# Reading side chains at a nanobody–sigma factor interface

The surface covered by this binder is mostly helical, with a short loop alongside, and belongs to a bacterial RNA polymerase sigma factor of the sigma-70 family. The binder is a nanobody of 113 residues. All structures and changes in binding described here are computational predictions, not measured results.

Target sequence: MAFYASEHASQVRRAYLLVRSNELANDIVHDAMVGVWRRWPLENPAGYLSRSVLNGCRDAGRRRVSRADLLGRLRTDPVDSQPSEHLDDVLMALPFNQRAAVVLRFYCGWSTKEIAAAMDCPANSVGPWITRGLERMRRELS

Starting nanobody: QVQLVESGGGLVQPGRSLRLSCAASGYPLSRFEIAWYRQAPGKQRELVASIAGYGRTKYADSVKGRFTISRDNGKNTVYLQMNSLKPEDTAVYYCNVPLLDYWGQGTQVTVSS

Computed backbone of the complex, before any changes:
């Protein structure tokens, strides 16, 4: 119970930033929590949870991109965009690894080491993802 | 477009306090890491403090225990409370959004007898 209370809100906010849907973010975190519970006790349950949530966001993002591609052929662009909505669109257009690295670094304040551990990748992978993600974002927002 | 406006600088005696404000328009600051940097004449700009969108803070060693960064999301403003000011804290203080590489124009802080 204490683990759930300490982790739930932060994990949902993080998932929301990656999938931009409250319902999907809550579902992803719920499923990840079930996974932690089934494997309890864990030596590092917070680390396992973060990795599981990111994997869930990755999988959901792939399905969303596929749906967006189909719906995009029927969609018209908004006449006016708010700055916050435009930033959200720019983030969602990034490949997942770039989006996750940027969000974890610049919204959550994580170090490269923390990001690499959560994304289950070499630390050397994180820098290039951030650089490429920032270049695309700054160009679109300038 | 994003505008960042710093305020609260001034001339103060050593040991006194100042509170700097960084107000933003065009973007909600609540989501992003926001940083305070400072630059003294002839020196490189250095990080002073940062606050993540979800509350995690970081400080330069030279200001730990004396400076506190905080955020008021209702006012879309980030603050730097500077206590126990020293002459070495004299600099132009800049607010920055690292994600977007946006900078304010800066506010002068001078700590002198």
């Amino acid at each position: 119970m204490a683990f759930y209370a300490s982790e739930h809100a932060s994990q949902v906010r993080r998932a929301y930033l990656l999938v931009r849907s409250n319902e999907l973010a809550n579902d992803i975190v719920h499923d990840a929590m079930v996974g932690v519970w089934r494997r309890w006790p864990l030596e590092n349950p917070a680390g396992y949870l973060s990795r599981s949530v990111l994997n869930g966001c990755r999988d959901a993002g792939r399905r969303r991109v596929s749906r967006a591609d189909l719906l995009g052929r029927l969609r018209t662009d908004p006449v006016d965009s708010q700055p916050s909505e435009h930033l959200d669109d720019v983030l969602m257009a990034l490949p997942f690894n770039q989006r996750a690295a940027v969000v974890l670094r610049f919204y959550c304040g994580w170090s490269t080491k923390e990001i690499a551990a959560a994304m289950d990748c070499p630390a050397n992978s994180v820098g290039p993802w951030i650089t490429r993600g920032l270049e695309r974002m700054r160009r679109e927002l300038s | 477009q994003v505008q960042l406006v710093e305020s609260g600088g001034g001339l103060v005696q050593p040991g006194r306090s100042l509170r700097l404000s960084c107000a933003a328009s065009g973007y909600p600051l609540s989501r992003f890491e926001i940083a305070w940097y400072r630059q003294a004449p002839g020196k490189q700009r250095e990080l002073v403090a940062s606050i993540a969108g979800y509350g995690r803070t970081k400080y330069a060693d030279s200001v730990k225990g004396r400076f506190t960064i905080s955020r008021d999301n209702g006012k879309n403003t980030v603050y730097l409370q500077m206590n126990s000011l020293k002459p070495e804290d004299t600099a132009v203080y800049y607010c920055n959004v690292p994600l977007l590489d946006y900078w304010g124009q800066g506010t002068q802080v001078t700590v002198s007898s």

Numbering runs sequentially along each chain, without an antibody numbering scheme. Each candidate is built from, and compared with, the template: the best design so far.

## R56T

Q: What happens when R56T shortens a side chain in CDR2?

A: The calculation strongly disfavors it. The binder's Arg56 lies against target Trp110, forms a salt bridge with Glu114 and hydrogen bonds to the Gly109 backbone. Threonine trades all this for a hydrogen bond to the target's Cys108 backbone, probably lacking the reach and charge to do more. The template stays.

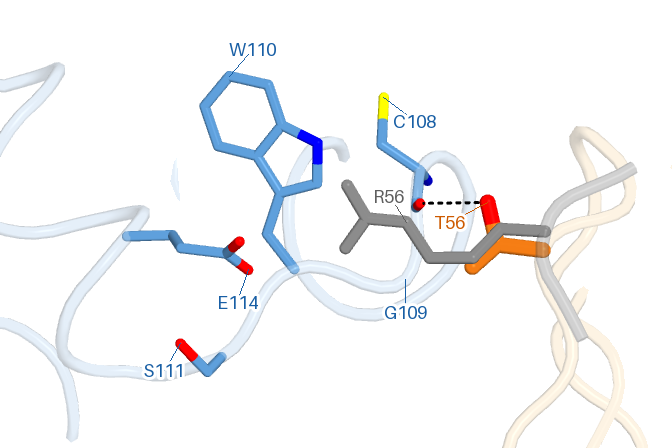
R56T, with the old side chain gray, the new one orange, and target residues including Gly109, Trp110 and Glu114 blue. Dashes in these pictures mark polar contacts in a single prediction; the discussion ignores those that don't recur across predictions.

## Y102R

Q: Does the charge that Y102R adds to CDR3 matter?

A: The swap is predicted to be neutral. Neither tyrosine nor arginine makes lasting contact with the target here, which likely explains the indifference. Tyr102 is kept.

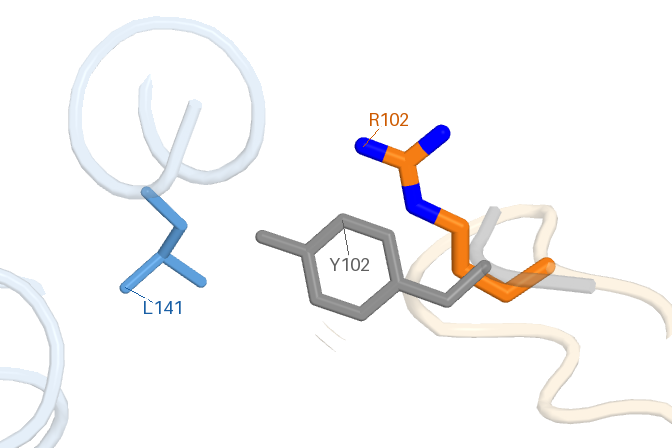
Y102R, shown with target Leu141.

## Y27D, P28A and L99D

Q: How does a candidate fare with Y27D and P28A in CDR1 and L99D in CDR3?

A: Together they are predicted to be severely deleterious, and no reliable bound arrangement emerges. In the template, binder Tyr27 rests on target Pro83 and Leu87, binder Leu99 meets Phe106, Tyr107 and Met137, and binder Pro28 has no regular partner. Carboxylates plausibly suit these nonpolar patches poorly, but no single swap can be blamed. All are dropped.

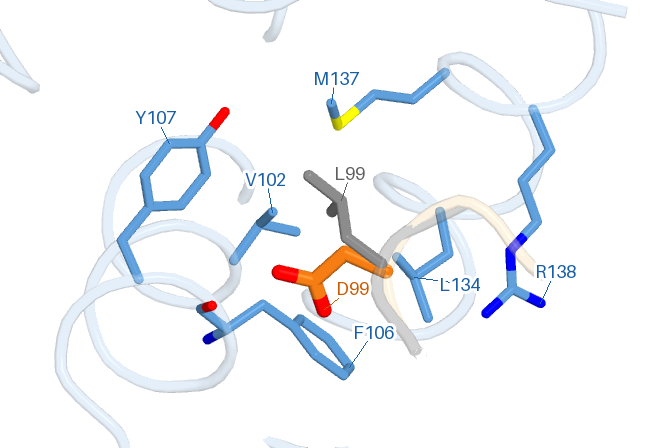
L99D, laid onto the earlier design's pose, with target Phe106, Tyr107 and Met137.

## Y27F, F32M and G53S

Q: What of Y27F and F32M in CDR1, joined by G53S in CDR2?

A: The calculation has no clear preference. Binder Phe27 lets go of target Pro83 and Leu87, and binder Met32 keeps Tyr107 but loses Leu87. The binder's Ser53 adds a second hydrogen bond to the target's Tyr107 backbone. Gains and losses may cancel, and the template is unchanged.

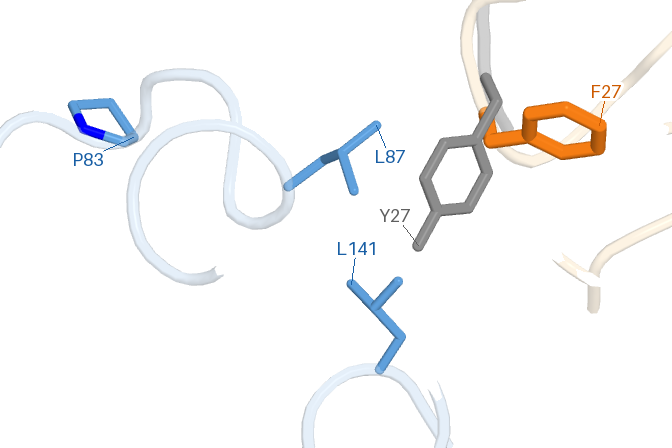
Y27F, with target Pro83, Leu87 and Leu141.

## P28Y

Q: What does P28Y do by replacing a CDR1 proline with an aromatic residue?

A: Predicted binding is about the same. Like the proline, the tyrosine finds no consistent partner on the target, so its extra surface seems to go unused. Pro28 remains.

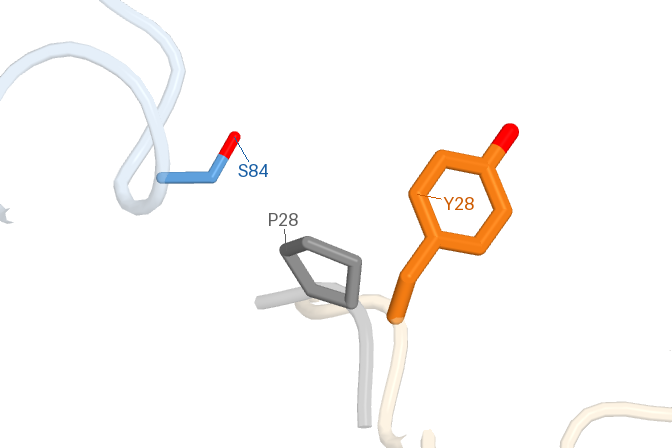
P28Y beside target Ser84.

## D101F

Q: D101F exchanges an acid in CDR3 for a hydrophobic ring; how is that received?

A: It is heavily disfavored by the calculation, which cannot place the binder with confidence. The binder's Asp101 only grazes target Arg138, so direct contacts hardly explain so large an effect. The acid may complement that positive charge or support the loop's shape. It stays.

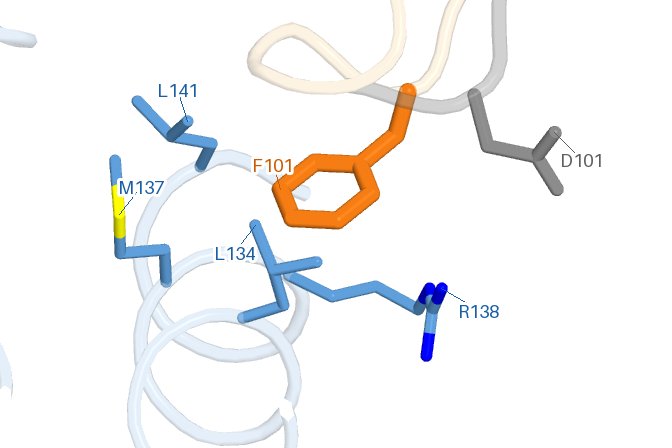
D101F, with target Leu134, Met137, Arg138 and Leu141.

## L99Q

Q: What follows when L99Q puts an amide in CDR3?

A: The swap is predicted to be deleterious. Binder Gln99 retains target Phe106 and the backbone hydrogen bond to Arg138, but exchanges Tyr107 and Met137 for Leu134. Binder Phe32 also loses target Tyr107. A polar tip probably fits these oily surroundings less well than leucine, which is retained.

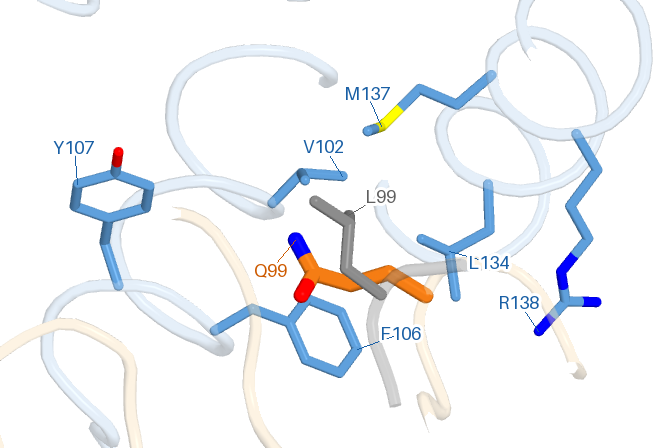
L99Q among target Phe106, Tyr107, Leu134 and Met137.

## G26V, Y27A and R31K

Q: How do three CDR1 swaps, G26V, Y27A and R31K, work out together?

A: The calculation disfavors the set. Binder Lys31 reproduces arginine's contacts, including the salt bridge with target Asp88. Binder Ala27 merely brushes target Pro83 and loses Leu87, while binder Val26 gives up glycine's faint touch on Pro83. Losing the ring is a plausible cause, though it is not tested alone. None is adopted.

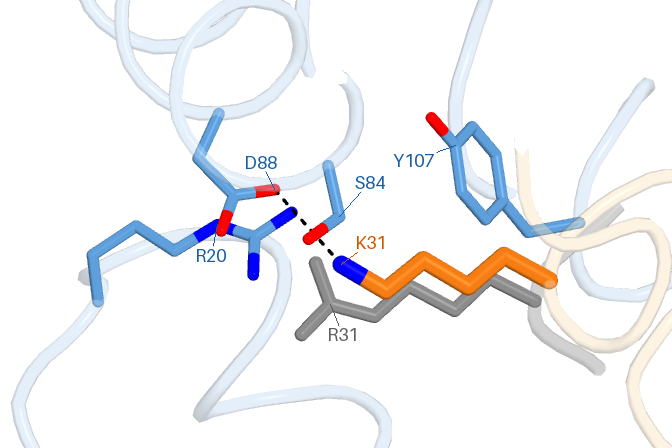
R31K, with target Arg20, Asp88 and Tyr107.

## Y54F

Q: What is the effect of removing one CDR2 hydroxyl with Y54F?

A: It is predicted to be beneficial. The binder's Tyr54 leans on target Arg13 and Leu17. Phenylalanine keeps Arg13, leaves Leu17 and settles against Tyr107 and Cys108, with a backbone-to-backbone hydrogen bond to Tyr107. Neighboring binder Gly53 gains a similar bond to target Phe106. Without a hydroxyl to accommodate, the ring may seat more comfortably. This candidate becomes the template.

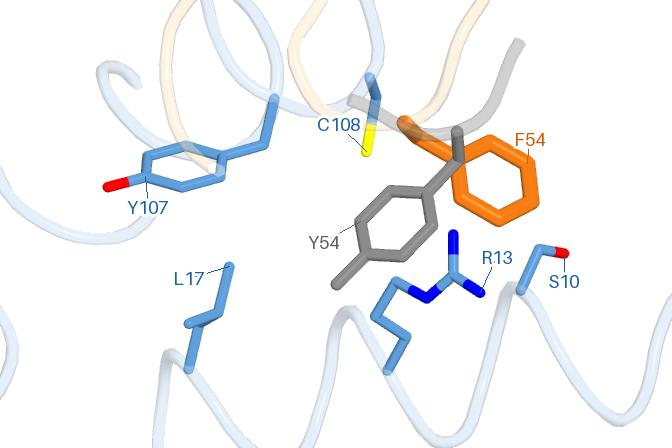
Y54F, with target Arg13, Leu17, Tyr107 and Cys108.

## E33Y, A52Y and L99I

Q: What comes of one swap in each CDR: E33Y, A52Y and L99I?

A: The combination is favored by the calculation. Binder Tyr33 gives up glutamate's salt bridge with target Arg105 but stays on Phe106. Binder Tyr52 lies against target Arg105, Phe106 and Gly109, where alanine made only glancing contact. Binder Ile99 keeps target Leu134 but loses Phe106 and Met137. Added aromatic surface may outweigh the losses, though this candidate cannot apportion credit. All three enter the template.

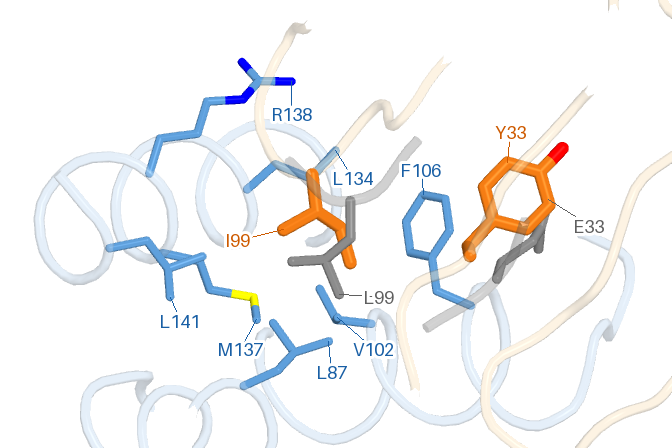
L99I and E33Y, with target Phe106, Leu134 and Met137.

## F54V

Q: How does the small, branched side chain of F54V do in CDR2?

A: The predicted effect is strongly deleterious. The template's Phe54 now spans target Arg13, Arg14, Leu17, Tyr107 and Cys108. Valine keeps the last two and the backbone bond but misses the helix carrying the others, suggesting that hydrophobicity without reach is insufficient. Phe54 stays.

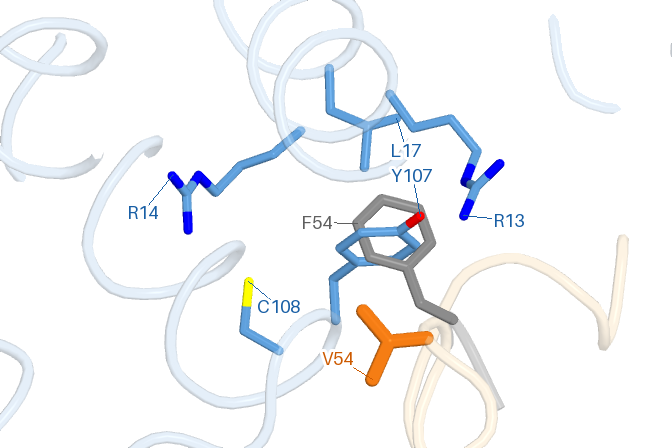
F54V, with target Arg13, Arg14, Leu17, Tyr107 and Cys108.

## F54H

Q: And with a different ring at that position, F54H?

A: The calculation disfavors this by a wide margin and yields no trustworthy complex, so histidine's contacts are unknown. Its smaller, more polar ring may be a poor substitute for phenylalanine between target Leu17 and Tyr107. The swap is discarded.

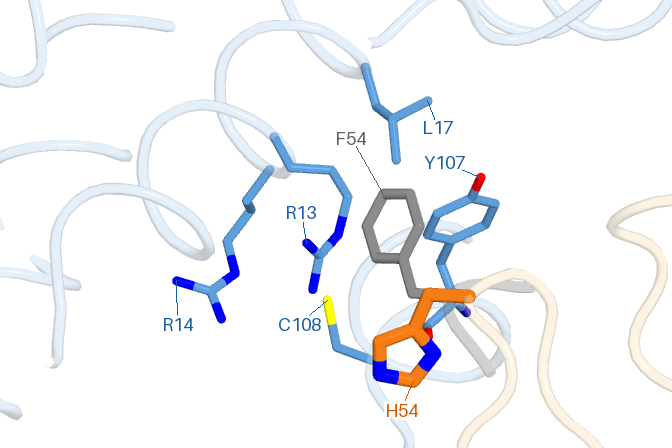
F54H, with target Arg13, Arg14, Leu17 and Tyr107.

## F54K

Q: What about the long, flexible side chain of F54K?

A: A large deleterious effect is predicted. Binder Lys54 holds target Tyr107 and Cys108 but loses the packing against Arg13, Arg14 and Leu17, and brings its positive charge near Arg14. Repulsion probably compounds the loss of the ring. The template keeps Phe54.

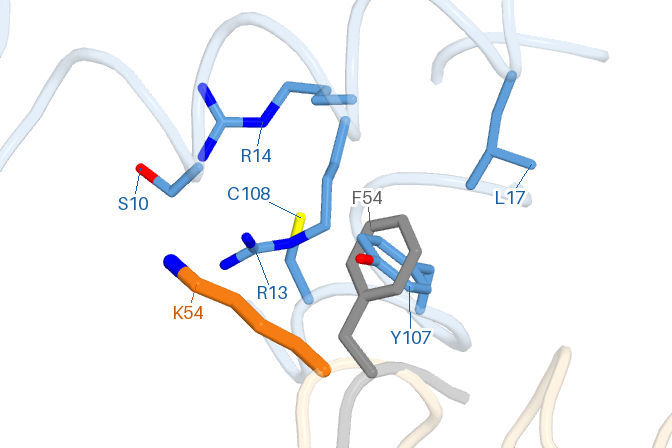
F54K, with target Arg13, Arg14, Tyr107 and Cys108.

## I99L

Q: What happens when I99L returns CDR3 to its original leucine?

A: The calculation favors the reversal. Binder residue 99 leaves target Leu134 and its backbone bond to Arg138, and nestles against Met137 and Leu141. Binder Phe32 gains target Val102, Phe106 and Tyr107. Leucine, branching farther from the backbone, may fit this patch better. The earlier gain therefore appears to belong to E33Y, A52Y or both. This is the new template.

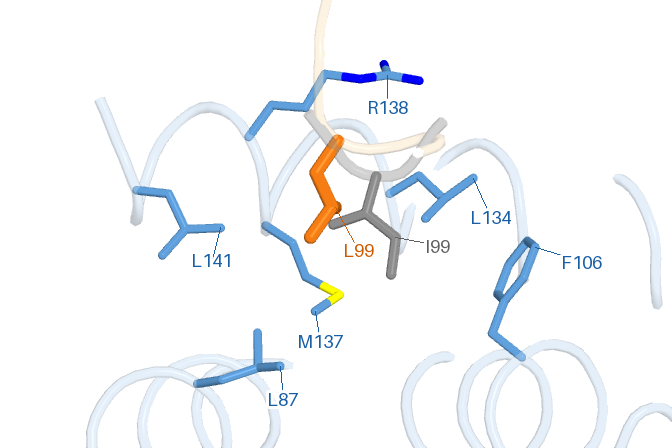
I99L, with target Leu134, Met137, Arg138 and Leu141.

## P28G

Q: How does CDR1 respond to the flexibility of P28G?

A: The swap is predicted to be deleterious. In this template, binder Pro28 touches target Pro83. Glycine loses that contact, and binder Phe32 comes away from target Val102, Phe106 and Tyr107. Since tyrosine was tolerated in the starting design, the trouble may be glycine's looseness rather than a strict need for proline. Pro28 is kept.

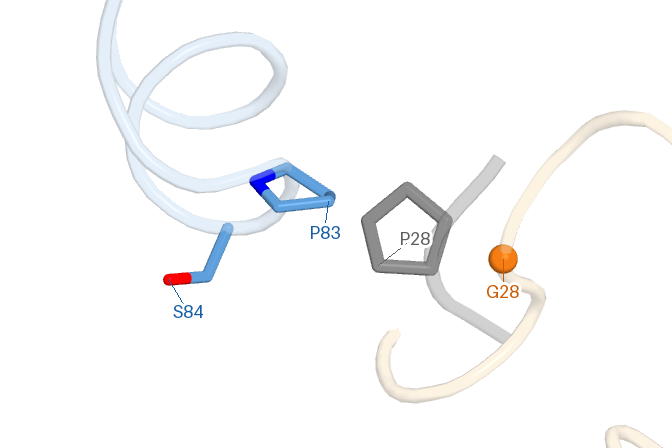
P28G, with target Pro83 and Ser84.

## Y27Q, K58R and D101E

Q: What results from Y27Q in CDR1, K58R in CDR2 and D101E in CDR3?

A: This candidate is disfavored by the calculation. Binder Arg58 preserves the hydrogen bond to the target's Gly109 backbone, and binder Glu101 preserves the salt bridge that aspartate now makes with Arg138. Binder Gln27, however, only skims target Leu141, where tyrosine rested, and binder Phe32 loses Val102, Phe106 and Tyr107. Reduced packing may be responsible, but the swaps cannot be separated. The template stands.

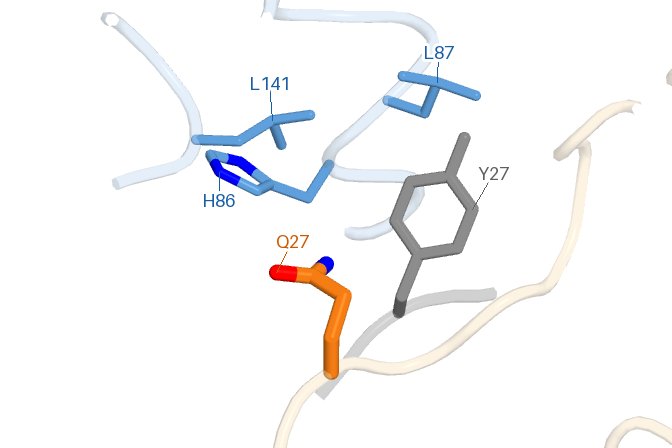
Y27Q, with target His86, Leu87 and Leu141.

## F32L, Y52R and L100Y

Q: Where do F32L in CDR1, Y52R in CDR2 and L100Y in CDR3 lead?

A: They are predicted to be highly deleterious, and the binder shifts on the target. Binder Leu32 keeps only target Tyr107 of phenylalanine's partners. Binder Arg52 abandons tyrosine's broad footprint, including target Arg105 and Phe106, for Cys108. Binder residue 100 is marginal before and after. Removing two interface rings is a likely cause, though individual shares are unknown. None is carried forward.

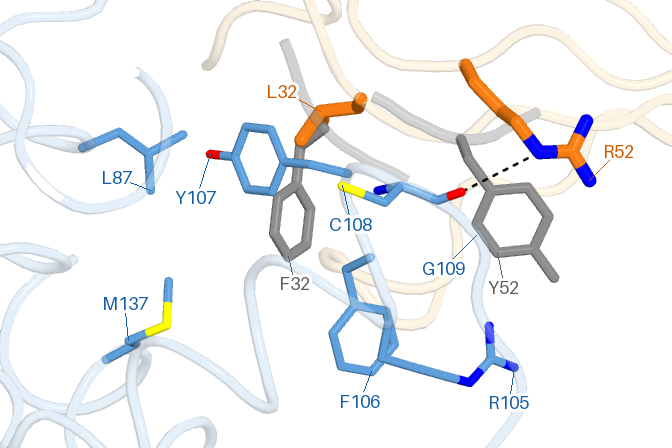
F32L and Y52R, with target Leu87, Arg105, Phe106, Tyr107 and Cys108.

## L99A

Q: What does trimming a CDR3 side chain with L99A do?

A: The calculation sharply disfavors it. Binder Ala99 loses leucine's packing against target Met137 and Leu141, scarcely reaching Leu141 and Arg138. Binder Phe32 picks up Met137, apparently without making up for the missing bulk. Leu99 stays.

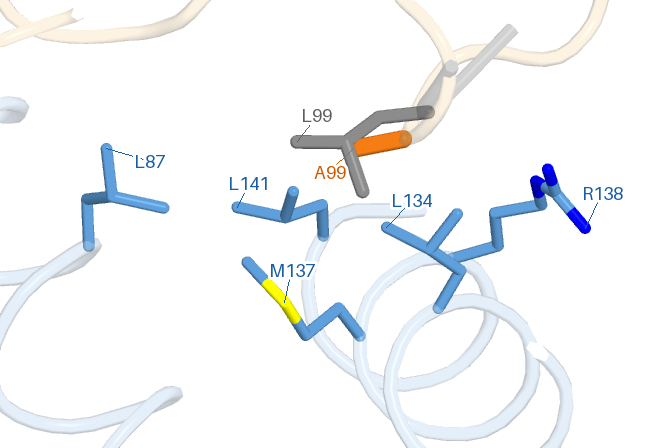
L99A, with target Met137, Arg138 and Leu141.

## The resulting design

The best design is the template established by I99L. It differs from the start by E33Y, A52Y and Y54F, is predicted to bind far better, and has a confidently modelled interface.

Final nanobody: QVQLVESGGGLVQPGRSLRLSCAASGYPLSRFYIAWYRQAPGKQRELVASIYGFGRTKYADSVKGRFTISRDNGKNTVYLQMNSLKPEDTAVYYCNVPLLDYWGQGTQVTVSS

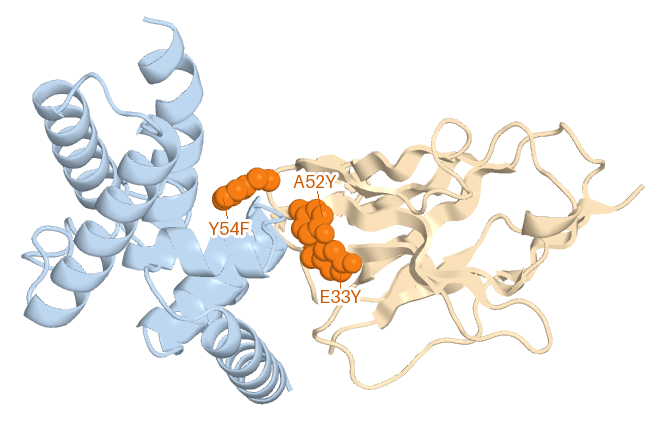
The whole final complex, with the target pale blue, the binder pale orange and side chains that differ from the start as orange spheres.

## What this target wants

The predictions favor aromatic cover around the target's Phe106 and Tyr107. The clearest case is binder Phe54, which links Tyr107 and Cys108 to the helix bearing Arg13, Arg14 and Leu17. A large nonpolar ring does best there: tyrosine is less favored, and valine, histidine and lysine much less. Binder Phe32, Tyr33 and Tyr52 extend the cover, although none is tested singly.

At binder position 99, facing target Met137 and Leu141, the predictions favor leucine over differently branched, polar or small replacements. Polar contacts complete the modelled interface: binder Gly53 and Phe54 pair with the target's backbone, binder Arg56 and Lys58 hydrogen bond to target Gly109, and binder Asp101 forms a salt bridge with target Arg138.

The calculations argue against shortening binder Arg56 to threonine, replacing Asp101 with phenylalanine, putting glycine at position 28, or presenting a positive charge from position 54 to the target's arginines. They also favor keeping a ring at binder position 27, though that evidence comes only from combined swaps.